# Nanobody changes at a helical site on a phage tail chaperone

A lone phenylalanine is the only aromatic residue in this mostly helical site on the target, a phage tail tape measure protein chaperone from Bacillaceae. The binder was a 115-residue nanobody (VHH).

Target sequence: MLKIELYNPELDKVETFTEGFVSARALRRVIEFGVKQETEVMNELEQLDELVALVASLFRSEKVNFDTIYDGIASDKIAEVLSGILQDVLGGEAKKKKSQMELAKVTE

Starting nanobody: QVQLVESGGGLVQAGGSLRLSCAASGFLLLFRPMAWYRQAPGKEREWVAAIDGFGIETKYADSVKGRFTISRDNAKNTVYLQMNSLKPEDTAVYYCYVRYGGDYWGQGTQVTVSA

Co-folded model of the target and the binder:
Amino acid sequence: MLKIELYNPELDKVETFTEGFVSARALRRVIEFGVKQETEVMNELEQLDELVALVASLFRSEKVNFDTIYDGIASDKIAEVLSGILQDVLGGEAKKKKSQMELAKVTE
Amino acid sequence: QVQLVESGGGLVQAGGSLRLSCAASGFLLLFRPMAWYRQAPGKEREWVAAIDGFGIETKYADSVKGRFTISRDNAKNTVYLQMNSLKPEDTAVYYCYVRYGGDYWGQGTQVTVSA
């Protein structure tokens, strides 16, 4: 189950959205994002825009989108919050395998 | 533009502690595994510690296990190396390293441990 909390400035409250079914396509998208981050040179804005767009695509609610994510998460929390959602898509086994591959790339 | 800047090095007596910092700019560290390496005079650069892109898994060279701790602070886009129970053998220039379309190294910070 995926969960995101977005501050809604019109209502002055935090709204919660969930996805109960995480598809294999969602997993594929997260893996592709990780590969792109490793192989392409992108500035911080490009990386953040890609991350936001990816997370928006994981939720069916039209209230979870590129703009509402950027507007609804504190500037100093957005990268951490969104990356946590990606970790939830990966799951235990895929996350462990990805971690092992990443560590090997920087240790020899 | 990718830039890595190490800081926190210095002179310390054996048994002491130092905390090294590696501040990144031009990219989000959160998505990338990072490593600390060191190079002592007359020796090859050697791997010391690594942390994965999400900060879940860490790995250490045997010579530093139990004494060194790698961590990350996502709010500051920074990776740390806490070095405790320092030995003269830990004397080296310490570098942070990331793979980001290529190999990127910081300028290094000198750590000197006196007997």

Nothing was measured in the laboratory: all structures were predicted, and every effect was judged by computation. Each mutant was made from the best design so far and compared with it. Changes always refer to the binder, numbered sequentially rather than by an antibody scheme.

## D52T

D52T in the binder left predicted binding about as it was. In CDR2, D52 had hydrogen-bonded to target S99 and rested against it and L103, close to the like-charged E102. Threonine removed that charge, but the mutant could not be placed reliably and was not kept.

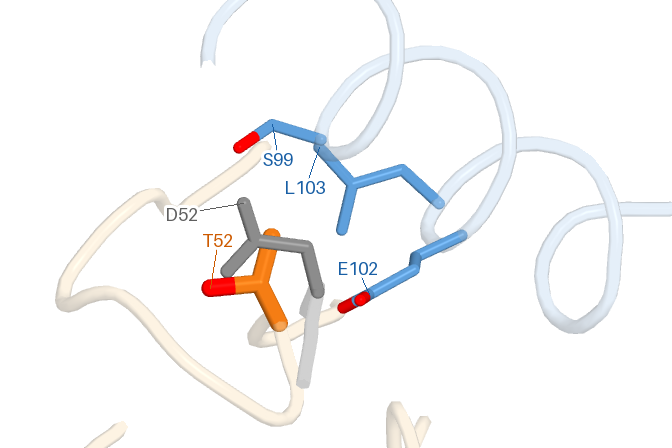
D52T beside target S99, E102 and L103, with the old side chain gray, the new one orange and target residues blue. Here and below, any dashes link polar atoms that lie close in one sampled model; the text goes by what most predictions agree on, which may be fewer bonds.

## K59M

Compared with the best design so far, the binder carrying K59M showed essentially no change in predicted affinity. This CDR2 lysine had only grazed target L103 and T107, so its charge may have mattered little. The mutant's pose was uncertain, and lysine stayed.

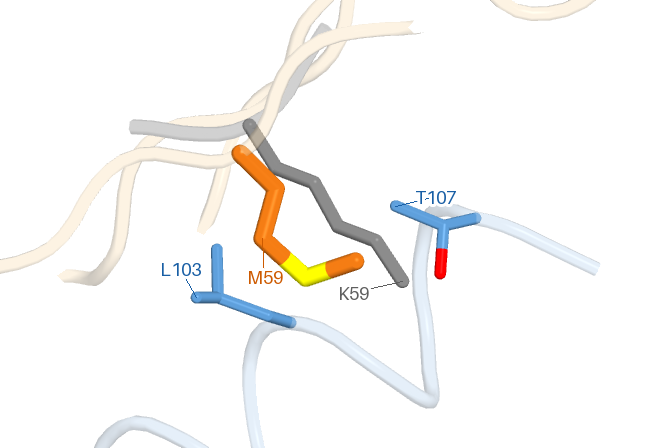
K59M with target L103 and T107.

## L28T+G53I

Introducing L28T+G53I lowered predicted binding. In CDR1, L28 had lain against target E44, Q47 and L48, with a backbone hydrogen bond to Q47. The backbone of G53 in CDR2 had bonded to target E102. No dependable pose emerged, and neither change could be blamed alone.

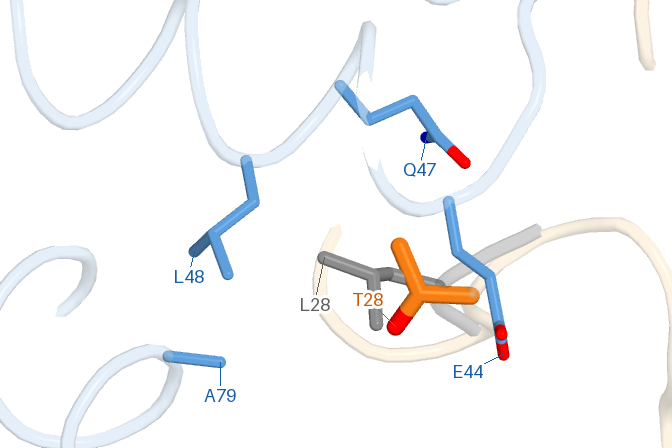
L28T, overlaid on the earlier design's pose, with target E44, Q47, L48 and A79.

## G26T+G53T

The binder bearing G26T+G53T was predicted to stick less well than the best design so far, and its placement was unresolved. G26 in CDR1 had merely brushed target M42, N43 and E44. Both mutants replacing G53 lost ground, suggesting that its bond to target E102 leaves little room for a branched side chain, although neither isolated the change.

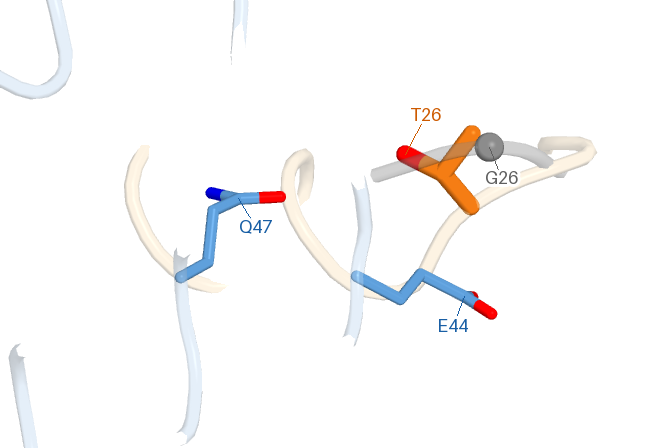
G26T, superimposed on the earlier design's pose, with target E44 and Q47.

## L30P

The next mutant, L30P, was a looser binder in the model. L30 in CDR1 had contacted target A79 and S83. Proline shortens the side chain and constrains the backbone, either of which might have disturbed the loop, but there was no trustworthy pose to check.

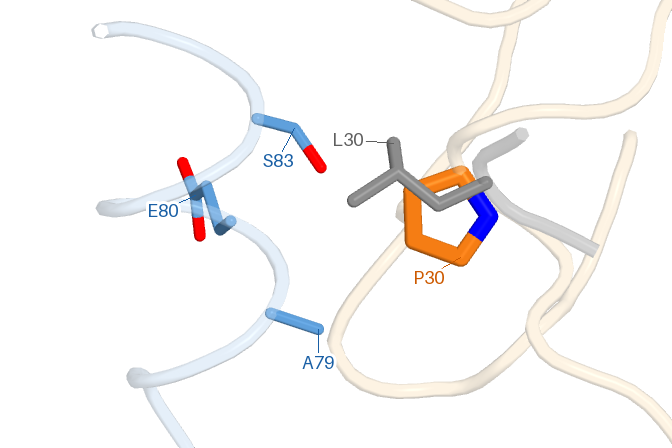
L30P near target A79, E80 and S83.

## F31S+E57S

F31S+E57S weakened predicted binding. F31 in CDR1 had nestled against target F33, L51 and S83, while E57 in CDR2 touched target S99. Losing a large nonpolar group from a hydrophobic patch is a plausible cause, though the changes came together and the pose was uncertain.

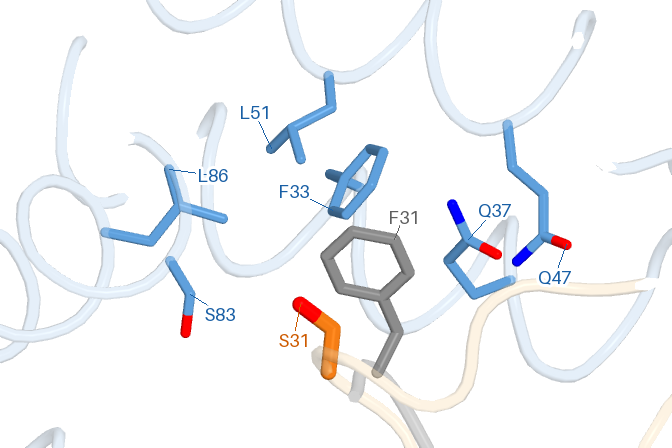
F31S with target F33, Q37, Q47, L51, S83 and L86.

## F27V+F31P

Relative to the best design so far, F27V+F31P showed a loss of computed affinity. F27 in CDR1 had skimmed target M42, E44 and Q47. Proline probably could not cover the patch around target F33 as F31 had, but with two changes and no reliable pose, this remained an inference.

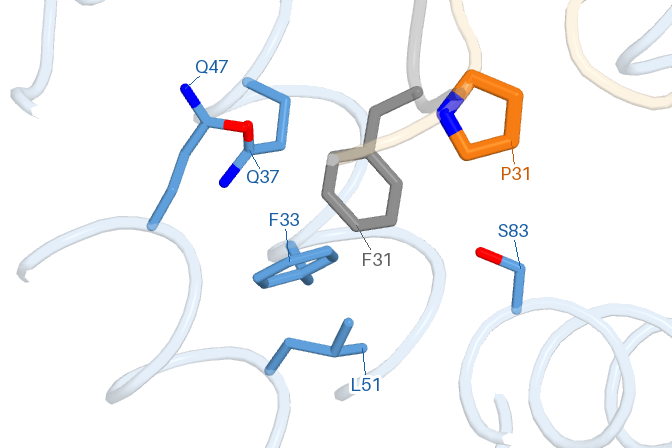
F31P with target F33, Q37, Q47, L51 and S83.

## F31L

Introducing F31L raised predicted binding greatly. Leucine kept the same target partners as phenylalanine: F33, L51 and S83. Elsewhere, binder F54 gained contact with target L86, and binder L30 left target S83. The smaller, more flexible hydrophobe may have let the loops settle better, although these modest shifts hardly explain so large a gain. F31L was carried forward.

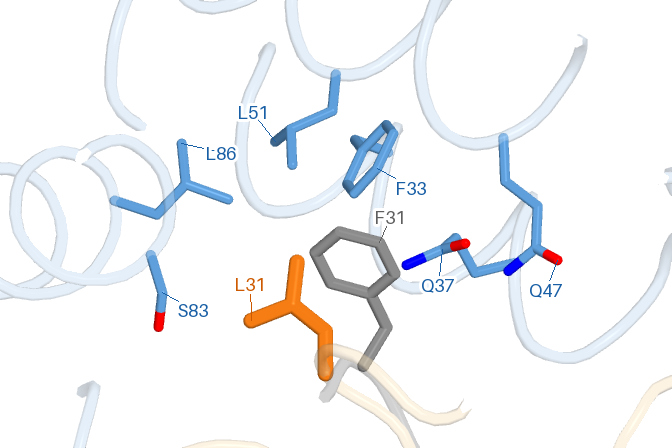
F31L among target F33, Q37, Q47, L51, S83 and L86.

## L28T+R99L

The binder bearing L28T+R99L was predicted to stick better than the best design so far. T28 still touched target E44 and Q47, but lost L48 and the backbone bond to Q47. In CDR3, R99 had scarcely reached target K105 and V106, whereas L99 packed against target E38 and K105. Leucine can lie along the aliphatic stems of these residues without bringing a positive charge near the lysine.

Binder L30 and G102 gained backbone hydrogen bonds to target Q47 and E38, respectively. Binder K59 met target L103, while binder F54 lost target K98. Both changes were kept, their separate contributions unknown.

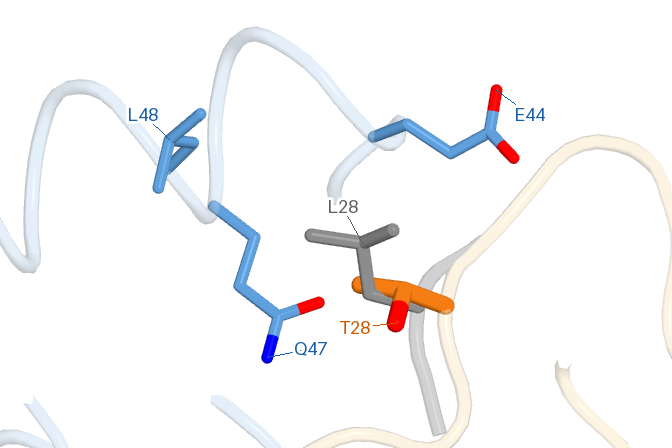
L28T beside target E44, Q47 and L48.

## P33A+E57Y

With P33A+E57Y, the modelled binder was tighter than the best design so far. A33 in CDR1 retained proline's contacts with target E102 and V106. Y57 kept target S99 and added K96, plausibly because an aromatic ring offers a broad surface to a lysine chain. Binder R32 gained a hydrogen bond to target Q47, and binder T28 lost target E44. The pair was carried forward, with neither change individually credited.

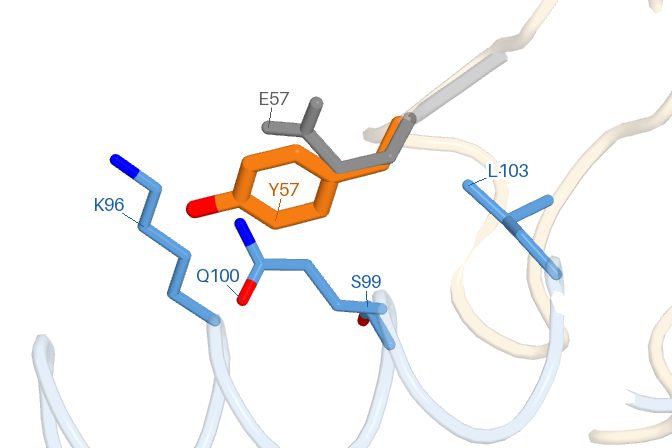
E57Y with target K96, S99, Q100 and L103.

## D52E

D52E left predicted binding essentially unaltered. The longer acid preserved the hydrogen bond to target S99, the packing against S99 and L103, and the proximity to negatively charged E102. Binder T28 regained target E44, while binder R32 lost its bond to target Q47. Aspartate was retained.

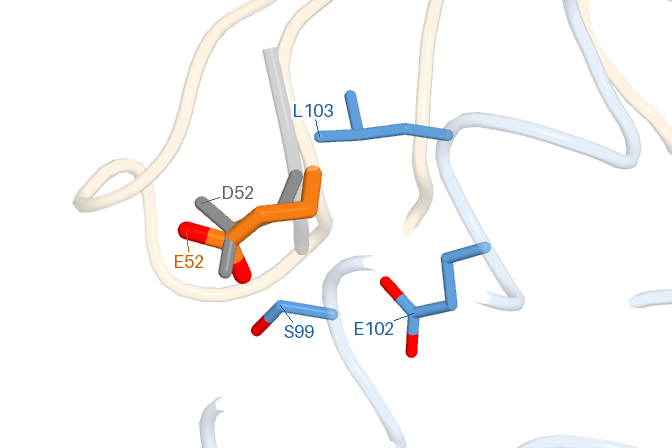
D52E with target S99, E102 and L103.

## L31F

Against the best design so far, the reversion L31F showed a large loss of predicted affinity. The ring touched target F33, L51 and S83 and also reached L86, and binder I56 and Y57 picked up target Q87 and K95, respectively. However, binder R32 lost its packing against target Q37 and its bond to Q47, and binder L99 lost target E38. The extra bulk apparently displaced other useful contacts, so leucine stayed.

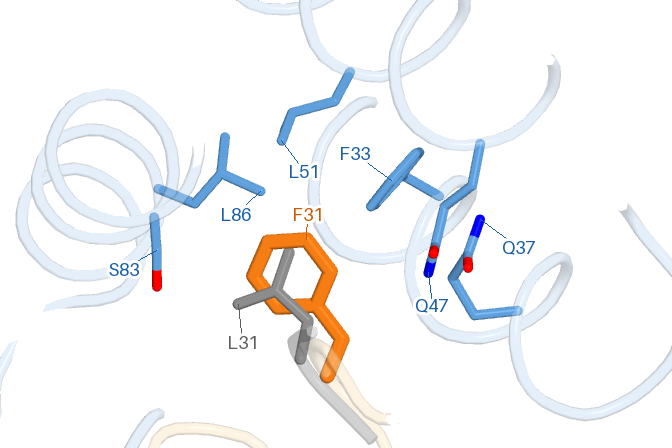
L31F among target F33, Q37, Q47, L51, S83 and L86.

## L30G+L31T

Introducing L30G+L31T sharply lowered predicted binding and left no credible pose. L30 had touched target A79 and bonded through its backbone to Q47, while L31 covered the patch at target F33 and L51. Shrinking both presumably removed too much nonpolar surface and may have loosened CDR1.

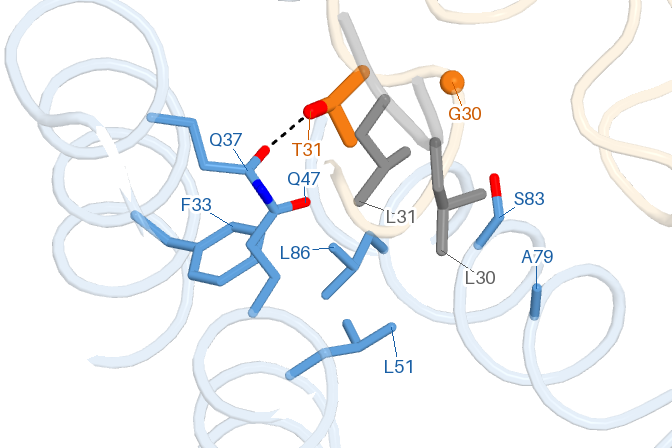
L30G+L31T with target F33, Q37, Q47, L51, A79, S83 and L86.

## L30Q

The binder bearing L30Q was predicted to stick far worse than the best design so far. Glutamine still touched target A79, but the backbone bond to target Q47 disappeared. Because a side-chain change abolished a main-chain interaction, leucine may have helped position the loop, a role that would also fit the proline and glycine mutants.

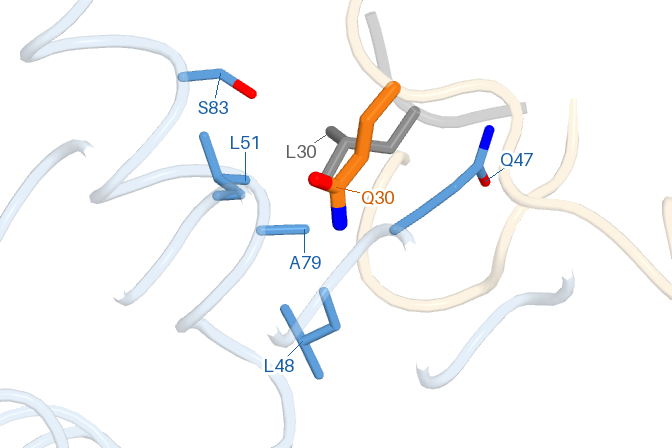
L30Q with target Q47, L48, L51, A79 and S83.

## Y57F

Y57F gave a binder about as tight in the model as the best design so far. Phenylalanine preserved the packing against target K96 and S99, suggesting that the hydroxyl contributed little. Tyrosine was retained.

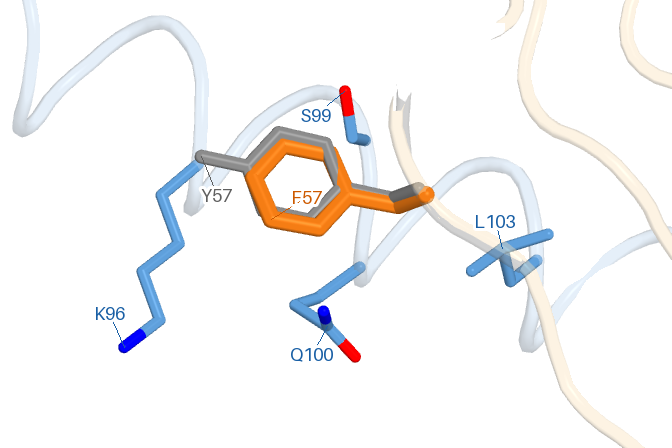
Y57F with target K96, S99, Q100 and L103.

## T28I+L99I

T28I+L99I weakened predicted binding. I28 added target E44 and a backbone bond to Q47 to threonine's existing contact with Q47, and I99 added target V106 to E38 and K105. Yet binder G102 lost its backbone bond to target E38. Branching nearer the main chain at position 99 might have shifted CDR3, but the two changes were not separated, and neither was kept.

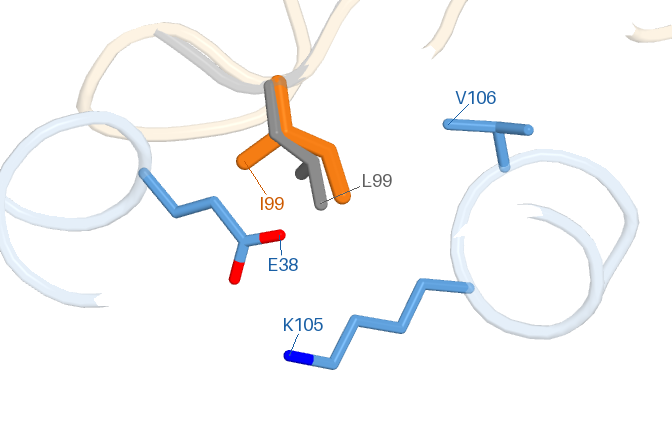
L99I with target E38, K105 and V106.

## L99M+G102L

Compared with the best design so far, L99M+G102L showed a large drop in computed affinity. M99 only grazed target Q37, E38 and K105, and L102 made no stable contact, forfeiting glycine's backbone bond to target E38. Binder L30 gained target L51, but binder R32 and K59 lost hydrogen bonds to target Q47 and T107, respectively. CDR3 may need glycine's conformational freedom here, though methionine could share the blame.

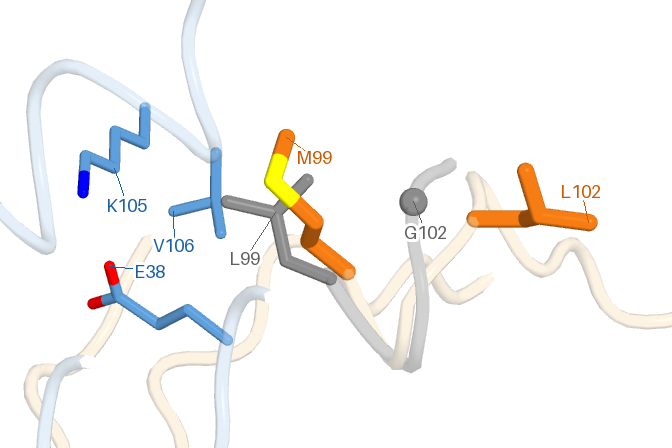
L99M+G102L with target E38, K105 and V106.

## The resulting design

The best design overall carried L28T+F31L+P33A+E57Y+R99L. Its interface was modelled with confidence, and its predicted binding was far stronger than that of the starting nanobody.

Final sequence: QVQLVESGGGLVQAGGSLRLSCAASGFTLLLRAMAWYRQAPGKEREWVAAIDGFGIYTKYADSVKGRFTISRDNAKNTVYLQMNSLKPEDTAVYYCYVLYGGDYWGQGTQVTVSA

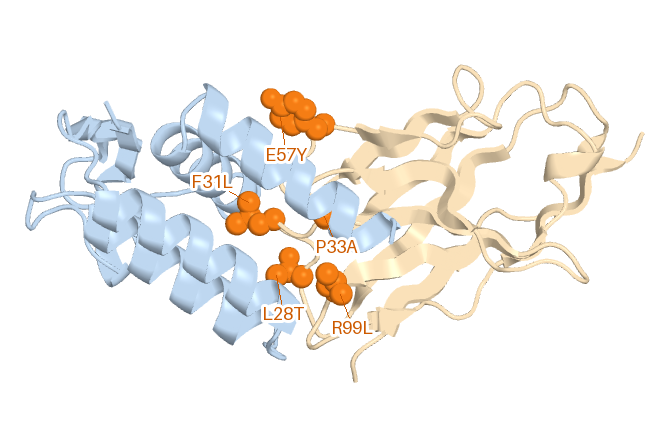
The final complex, with the target pale blue, the binder pale orange and side chains that differ from the start as orange spheres.

## What the target wants from a binder

The predictions most clearly favored two leucines in CDR1: L31 against target F33, L51 and S83, and L30 beside target A79, its backbone bonded to Q47. Phenylalanine at 31 and glutamine or proline at 30 were each disfavored as single changes. Small residues or proline at 31 also fared poorly in paired changes.

Along the target's C-terminal helix, the models accepted either aromatic ring tried at binder position 57, against target K96 and S99, and either acid at 52, bonded to target S99. With evidence only from pairs, they favored threonine at 28, alanine at 33, leucine at 99, and glycines at 53 and 102, whose backbones bonded to target E102 and E38, respectively.

Binder R32, Y37, W47, F54, Y97, Y100 and G101 also contributed contacts but were never varied. Overall, the predictions favored well-sized hydrophobic side chains supported by backbone hydrogen bonds, and disfavored changes that gained local contacts at the expense of those nearby.